# Editing a minibinder against a DcaP family transporter

The target was a DcaP family trimeric outer membrane transporter from Gammaproteobacteria.

Target sequence: FTGAMGTGTQRNIQVRYQHIVDGKQKILVALEGGDVENKNVEGGSRFPALTMRYEFKNPNLLVQLHGMLHENRAISNANEEQTKLAWGAGLGTKFNLSGNDAIVFNYYHIAGDNRYMLYSKYNDAFYFDQNRMYLSEFDSVELGYMRKWNENLRSSLSVGSLVYK

Starting binder: ERIFYIFFVIELPPGKSLFLFIIIRKDDDDDISIYLSLYYKDDDDGFFFFLYIKYYKNHLKIIFKKN

A model of the two together, with the target as the first chain:
């Protein structure tokens, strides 16, 4: 579950199934660890996370559509157990402008999960306010440029923003 | 809260890399945090520099760390 530029990270894939549709398209569905990385509230889950990716690829264009669902389960401040469904969706694209450079655009909307975007780990995935669970929810946009100058020099520049609701 | 970031990488294969990483975080209380990291790798050696700046109600906090 990462954008075409690769600034998102995920390392907890347990089982993955790949279906190749044709020479340009594939679908991936995976079961992953579902527990988020909170600092202030201990969370859990009864079920693994479900993630999916649709991919279209030709020599000049890569398009990825991403989806994620998992359970956030925790005990509230009033010692009552609450459960909310975390979810995410995203679009990743890479446009090869030539054999040596590319532009990357990524957009993600994620609610209730702080593991997929590197910079989202500074905040908890959910929190309690007056004994109610609220999911931390953000939009993320990224624009990048990659260039191979020669066999011995490559560079990339990315800029992006996360905006929490 | 809003987070803006810039990530810049230069690679000189084999074995040399430069990473520059800037994060600007503005939270709901108008606190502003700036993280700057510079990492240069040359085979088994590396240079690391980290700068954290926080501004809150006219107070400034600065933390350095280097290799």
């Amino acid at each position: 579950f990462t954008g075409a530029m690769g600034t998102g990270t995920q390392r907890n894939i347990q089982v993955r199934y790949q279906h190749i549709v044709d020479g340009k398209q594939k679908i991936l569905v995976a079961l992953e660890g579902g527990d988020v990385e909170n600092k202030n509230v201990e969370g859990g889950s009864r079920f693994p996370a479900l993630t999916m990716r649709y991919e279209f690829k030709n020599p000049n264009l890569l398009v990825q559509l991403h989806g994620m669902l998992h359970e956030n389960r925790a005990i509230s401040n009033a010692n009552e157990e609450q459960t909310k469904l975390a979810w995410g969706a995203g679009l990743g694209t890479k446009f090869n402008l030539s054999g040596n450079d590319a532009i990357v655009f990524n957009y993600y909307h994620i609610a209730g999960d702080n593991r997929y975007m590197l910079y989202s780990k500074y905040n908890d995935a959910f929190y309690f306010d007056q004994n109610r669970m609220y999911l931390s929810e953000f939009d993320s946009v990224e624009l990048g440029y990659m260039r191979k100058w020669n066999e011995n020099l490559r560079s990339s520049l990315s800029v992006g923003s996360l905006v929490y609701k | 809260e809003r987070i803006f970031y810039i990530f810049f990488v230069i690679e000189l294969p084999p074995g040399k890399s430069l990473f520059l990483f800037i994060i600007i975080r503005k939270d709901d209380d108008d606190d502003i945090s700036i993280y700057l990291s510079l990492y240069y790798k040359d085979d088994d050696d590396g240079f690391f520099f980290f700068l954290y700046i926080k501004y809150y109600k006219n107070h400034l906090k600065i933390i350095f760390k280097k290799n």

All structures and binding outcomes here were predicted computationally, and none was measured.

1. For the starting binder, E1G+L12A was predicted to help binding. At the binder's tip, G1 kept the backbone hydrogen bond to target Y164 but lost glutamate's packing there and its bond to target N123. Further along the first strand, A12 only grazed target L153, where leucine had packed. Binder R25 gained a hold on Y164, perhaps using the vacated space, though neither edit could be credited alone. This design became the incumbent.

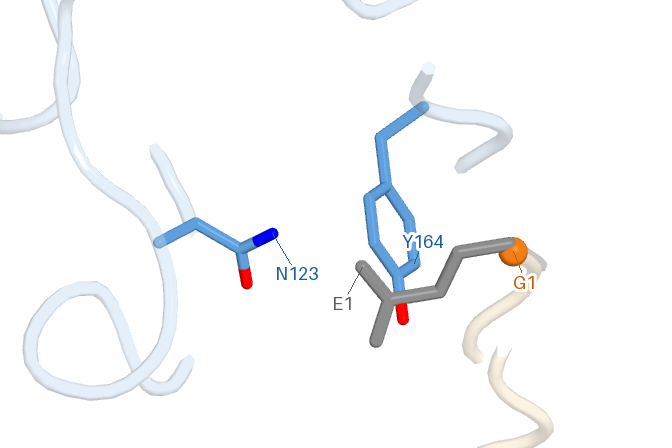
E1G beside target N123 and Y164, with the old side chain gray, the new one orange and target residues blue. Only one of the repeated predictions is pictured each time, with dashes for its possible hydrogen bonds; the text follows the consensus of the predictions, so the two can differ.

2. With Y5A applied, binding was presumably maintained. This first-strand tyrosine had packed against target L118, E142, V159 and G160 and hydrogen-bonded to E142. Alanine kept only the backbone bond to G160, suggesting that strand pairing mattered more here than the ring. The incumbent stayed.

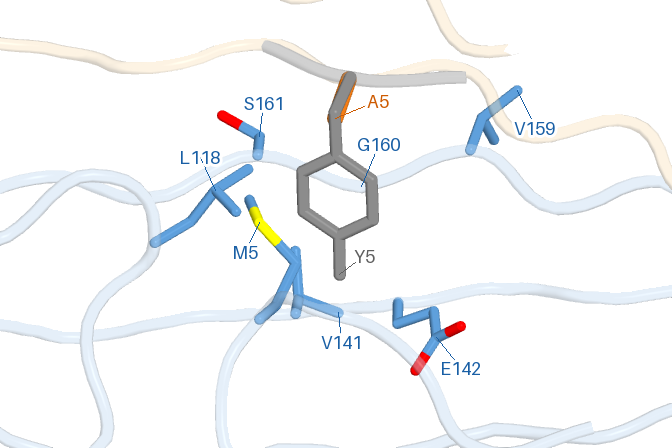
Y5A with target L118, E142, V159 and G160.

3. Given G1W+R25Y, the model expected sharply diminished binding. G1 and the second strand's R25 had both bonded to target Y164, and R25 also to target N123. Two aromatic rings may have crowded that corner, but no reliable pose emerged to show it. Both edits were dropped.

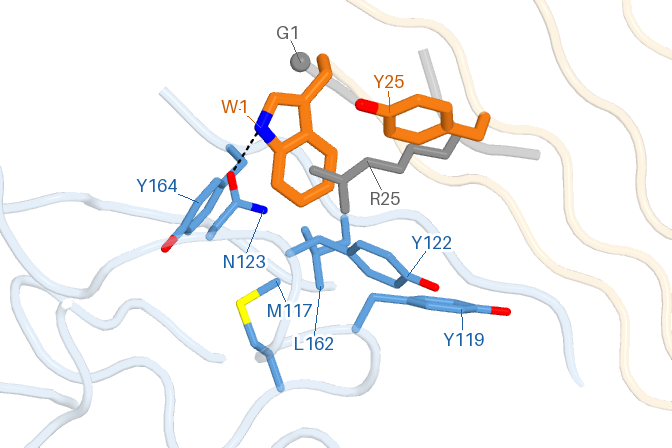
G1W+R25Y with target Y122, N123 and Y164.

4. Predicted binding, given A12G, stayed level. Alanine and glycine both merely brushed target N152 and L153, so the methyl group apparently contributed little. The incumbent kept A12.

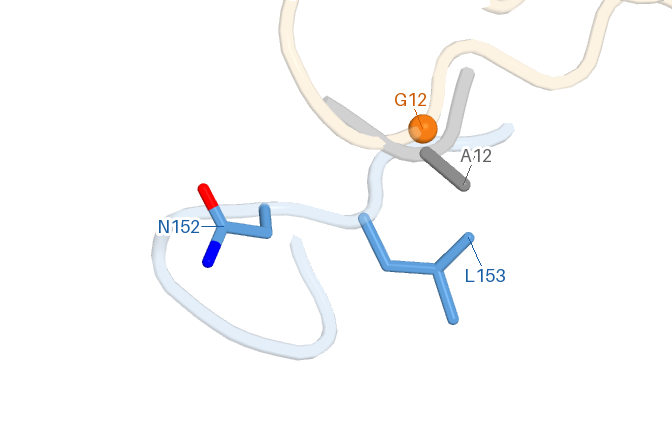
A12G with target N152 and L153.

5. Once E11M+A12P was made, the binder was expected to grip far more loosely than the incumbent, and it could not be placed with confidence. Binder E11 had formed a salt bridge and a backbone bond with target R154. Methionine removed the charge, while proline, lacking an amide hydrogen, may have distorted the pairing strand. The effects could not be separated, and neither edit was kept.

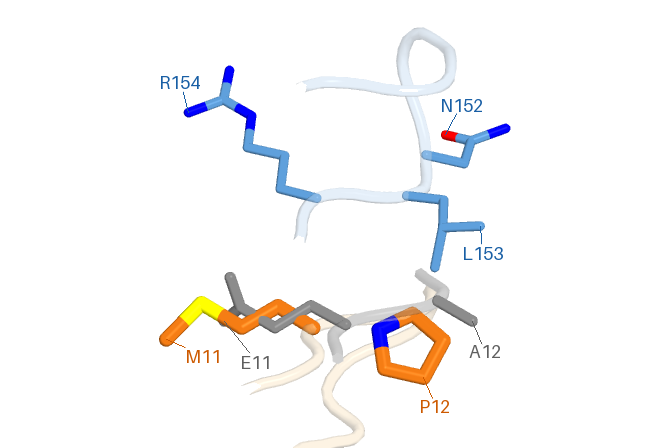
E11M+A12P with target N152, L153 and R154.

6. V9Y was binding-neutral in the prediction. Like valine, tyrosine held target S156 through the backbone, and the ring found no partner. Binder I10 and A12 settled against target L153 without evident benefit. The incumbent stood.

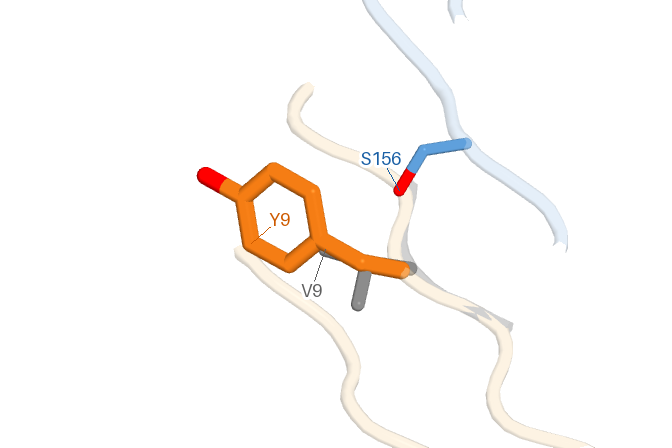
V9Y with target S156.

7. With F7H applied, modelled binding was enhanced. Midway along the first strand, phenylalanine had packed on target F1. Histidine instead packed against and hydrogen-bonded to target Y119, keeping the backbone bond to S158. Binder I3 and Y5 also closed onto Y119, although R25 let go of target N123 and Y164. A ring that could also hydrogen-bond seemed to suit the tyrosine, and this design became the incumbent.

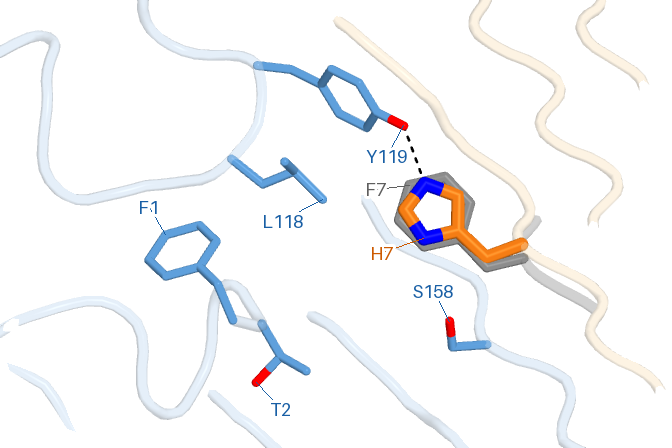
F7H with target F1, L118, Y119 and S158.

8. Given V9I, the model expected unaltered binding. The longer side chain reached target F1, and the backbone bond to S156 persisted. As with tyrosine, extra bulk here brought no apparent advantage, so V9 remained.

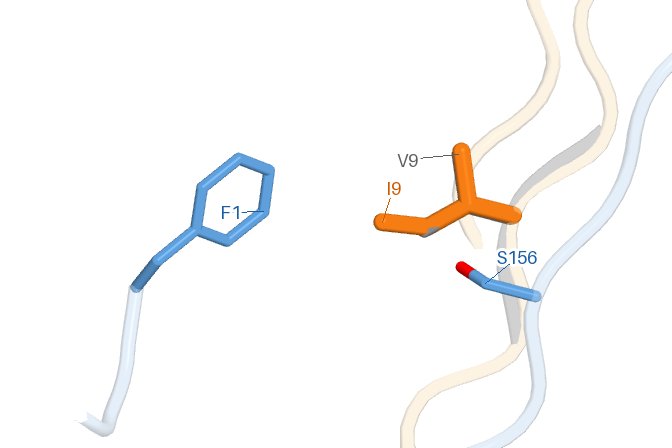
V9I with target F1 and S156.

9. Computed binding, given F4N+I23V, held steady. Binder F4 had scarcely met target G160 and S161, whereas asparagine hydrogen-bonded to S161. On the second strand, valine packed against target Y119 as isoleucine had. The new bond brought no net gain in this pairing, and the incumbent stayed.

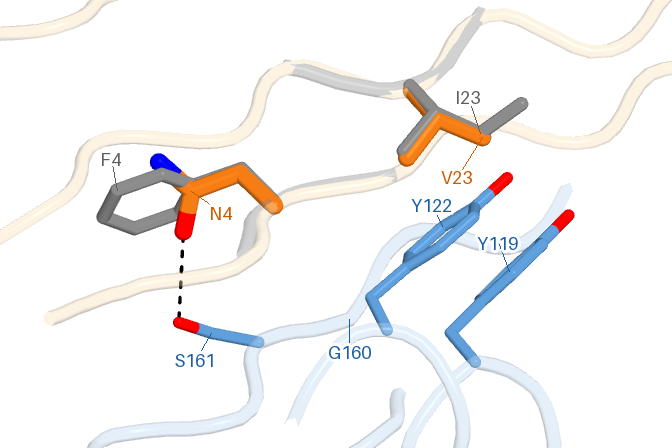
F4N+I23V with target Y119, Y122, G160 and S161.

10. Once R2V was made, the binder was predicted to grip about as tightly as the incumbent. Both side chains lay against target V163, so that nonpolar contact apparently had no need of arginine's charge. The edit was not adopted.

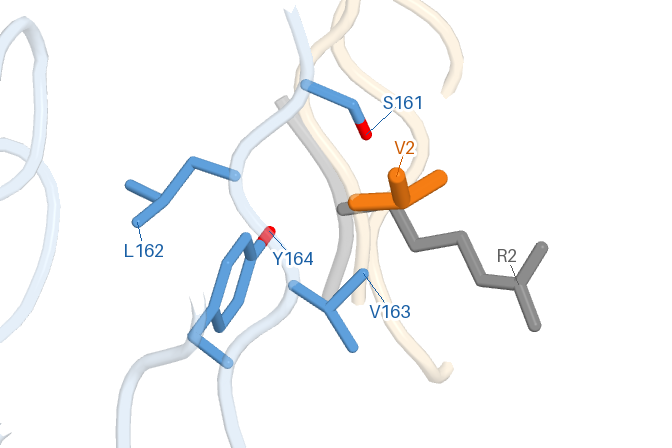
R2V with target S161, L162, V163 and Y164.

11. I6A was also modelled as binding-neutral. Isoleucine had packed on target V159, which alanine hardly reached, suggesting that this contact was dispensable. The incumbent kept I6.

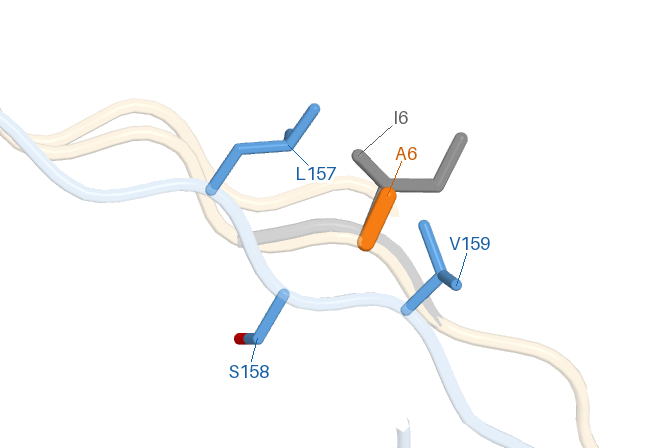
I6A with target L157, S158 and V159.

12. With R25D applied, binding was presumably reduced. Arginine had lain against target Y122 and bonded to its backbone, whereas the shorter, acidic aspartate engaged target Y164. Binder I3 also lost Y122, Y5 lost target Y119, and H7 lost its hydrogen bond to Y119. The long side chain may have helped seat the binder against this tyrosine pair, and R25 was retained.

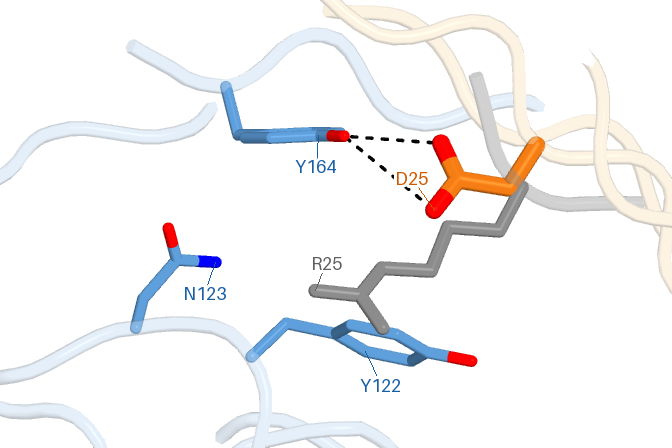
R25D with target Y122, N123 and Y164.

13. Given F4Y+F8Q+V9I+E11I, the model expected greatly diminished binding and gave no dependable pose. Binder F8 had packed on target L157, and E11 had paired with target R154. V9I had been harmless alone and F4 made little contact, so suspicion fell on the polar Q8 or the nonpolar I11, without proof. All were discarded.

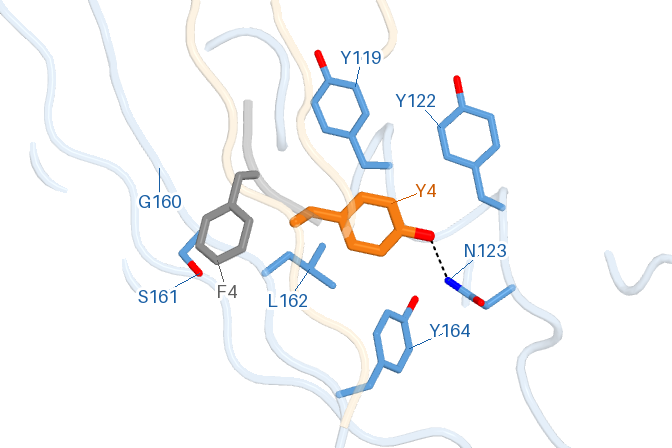
F4Y with target G160, S161 and nearby residues.

14. Predicted binding, given F4N+I10L+P13G+S33N, rose. Binder N4 again bonded to target S161, and L10 packed on target L153 and S155, which isoleucine had only skimmed. P13 had rested against target N152, whereas glycine, with an amide hydrogen available, formed a backbone bond to it and extended the pairing. Position 33, on the third strand, had no stable contact either way. No single edit could claim the gain, and all passed into the new incumbent.

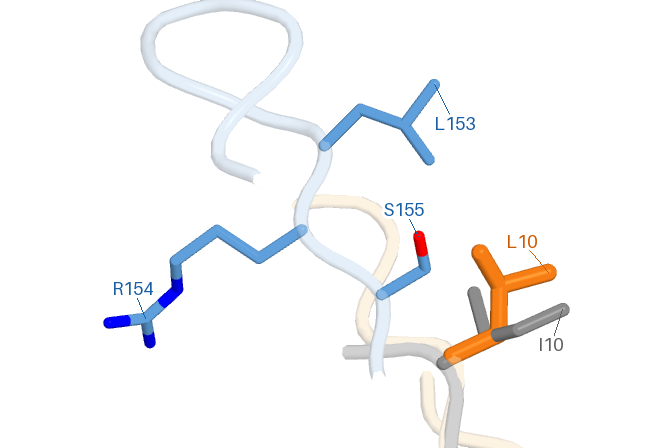
I10L with target L153, R154 and S155.

15. Once G1W+Y35I was made, the binder was expected to grip much more loosely than the incumbent. W1 packed against target Y122, N123 and Y164, but the third strand's I35 nearly lost the Y122 contact that tyrosine had made, and binder R25 no longer packed there. Tryptophan may have displaced its neighbors, although its effect was not isolated. The incumbent stayed.

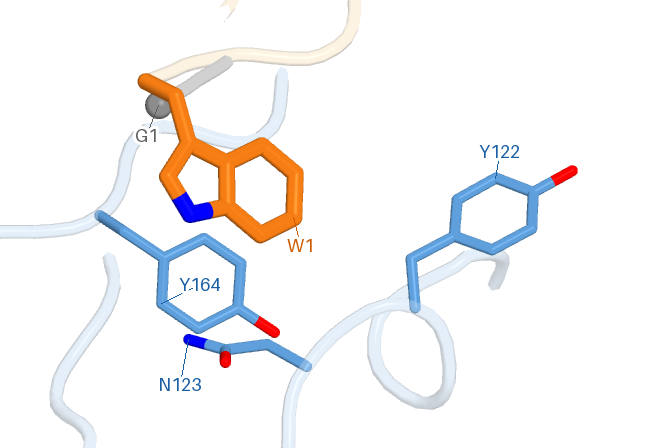
G1W with target Y122, N123 and Y164.

16. R2L+F8L+E11I+P14L was predicted to hinder binding severely. Binder L2 largely lost target V163, L8 still covered L157, and L14, in a loop, gained packing on N152. I11 kept the backbone bond to target R154 but traded the salt bridge for packing. Binder I23 also came off target Y119, and R25 and Y35 off Y122. That wider shift may have been the cost, and none of the edits was kept.

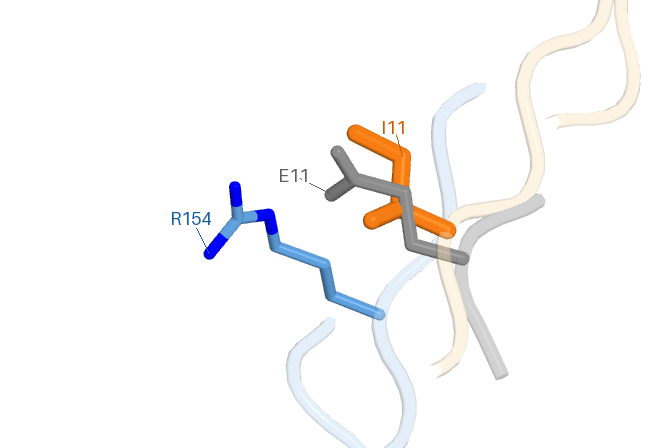
E11I with target R154.

17. With Y5E+E11Q applied, modelled binding was greatly reduced, and no trustworthy pose remained. Binder Y5 had hydrogen-bonded to target E142, so glutamate would have set acid beside acid, while Q11 gave up the salt bridge to target R154. Since alanine had been tolerated at position 5, repulsion seemed likelier than a need for the ring, though Q11 could have contributed. The incumbent stood.

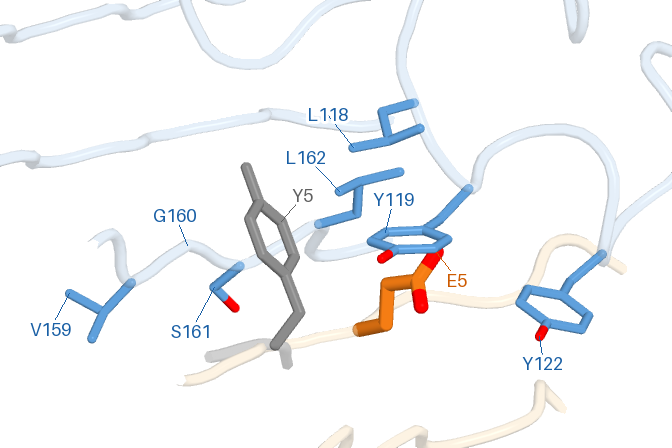
Y5E laid onto the earlier design's pose, with target L118, Y119, V159 and G160.

18. Given G1D+R2M+E11R+Y35N, the model expected improved binding. Binder D1 added packing on target Y164, M2 rested on V163 as arginine had, and N35 gave up tyrosine's contact with target Y122. R11 kept the backbone bond to target R154 but replaced the salt bridge with a like charge nearby. The contacts did not explain the gain, though the salt bridge was evidently dispensable in this setting. All the edits were carried forward.

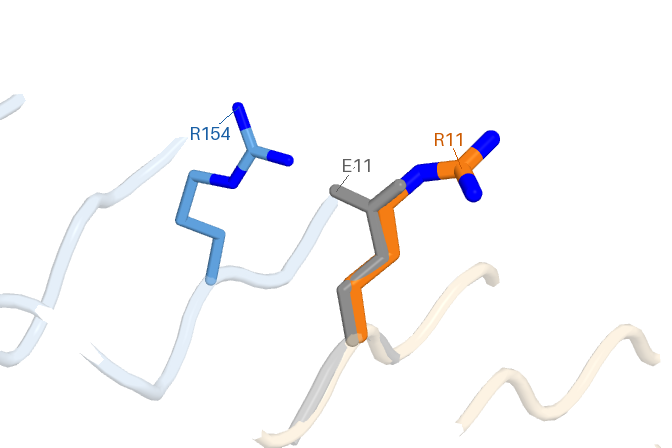
E11R with target R154.

That last design was the best overall, with a confidently modelled interface and predicted binding far better than the start.

Final binder: DMINYIHFVLRAGPGKSLFLFIIIRKDDDDDININLSLYYKDDDDGFFFFLYIKYYKNHLKIIFKKN

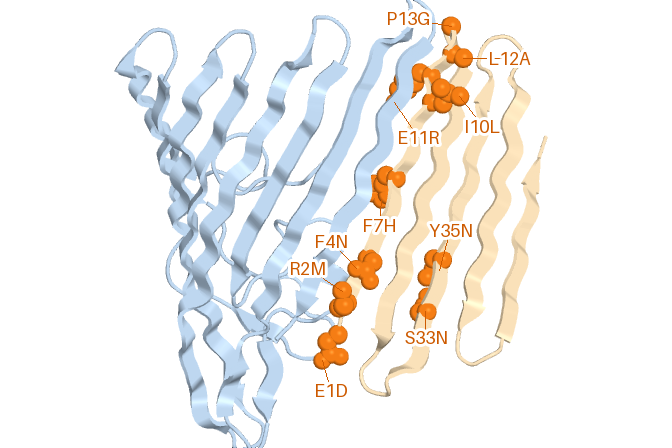
The final complex, with the target pale blue, the binder pale orange and side chains that differ from the start as orange spheres.

The predictions favored, above all, a binder strand running antiparallel to the target's edge strand. Binder positions 1, 3, 5, 7, 9, 11 and 13 made backbone bonds to target Y164, L162, G160, S158, S156, R154 and N152, respectively. They also favored a hold on target Y119 and Y122, with a hydrogen-bonding histidine at binder position 7 and a long arginine at 25 having the clearest support. Nonpolar I3 and I23 packed against the same patch.

On the strand's other face, the favored design placed M2, F8 and L10 against target V163, L157 and L153, and polar N4 against S161. Those choices, like G13 and D1, were never tested alone. Positions 2, 5, 6, 9 and 12 each tolerated a change of size, and position 11 did well with either glutamate or arginine.

The predictions disfavored aspartate at binder position 25. Less certainly, because these came with other edits, they argued against tryptophan at 1, tyrosine at 25, an acid at 5 near target E142, glutamine at 8, the uncharged residues tried at 11, and proline at 12 within the pairing strand.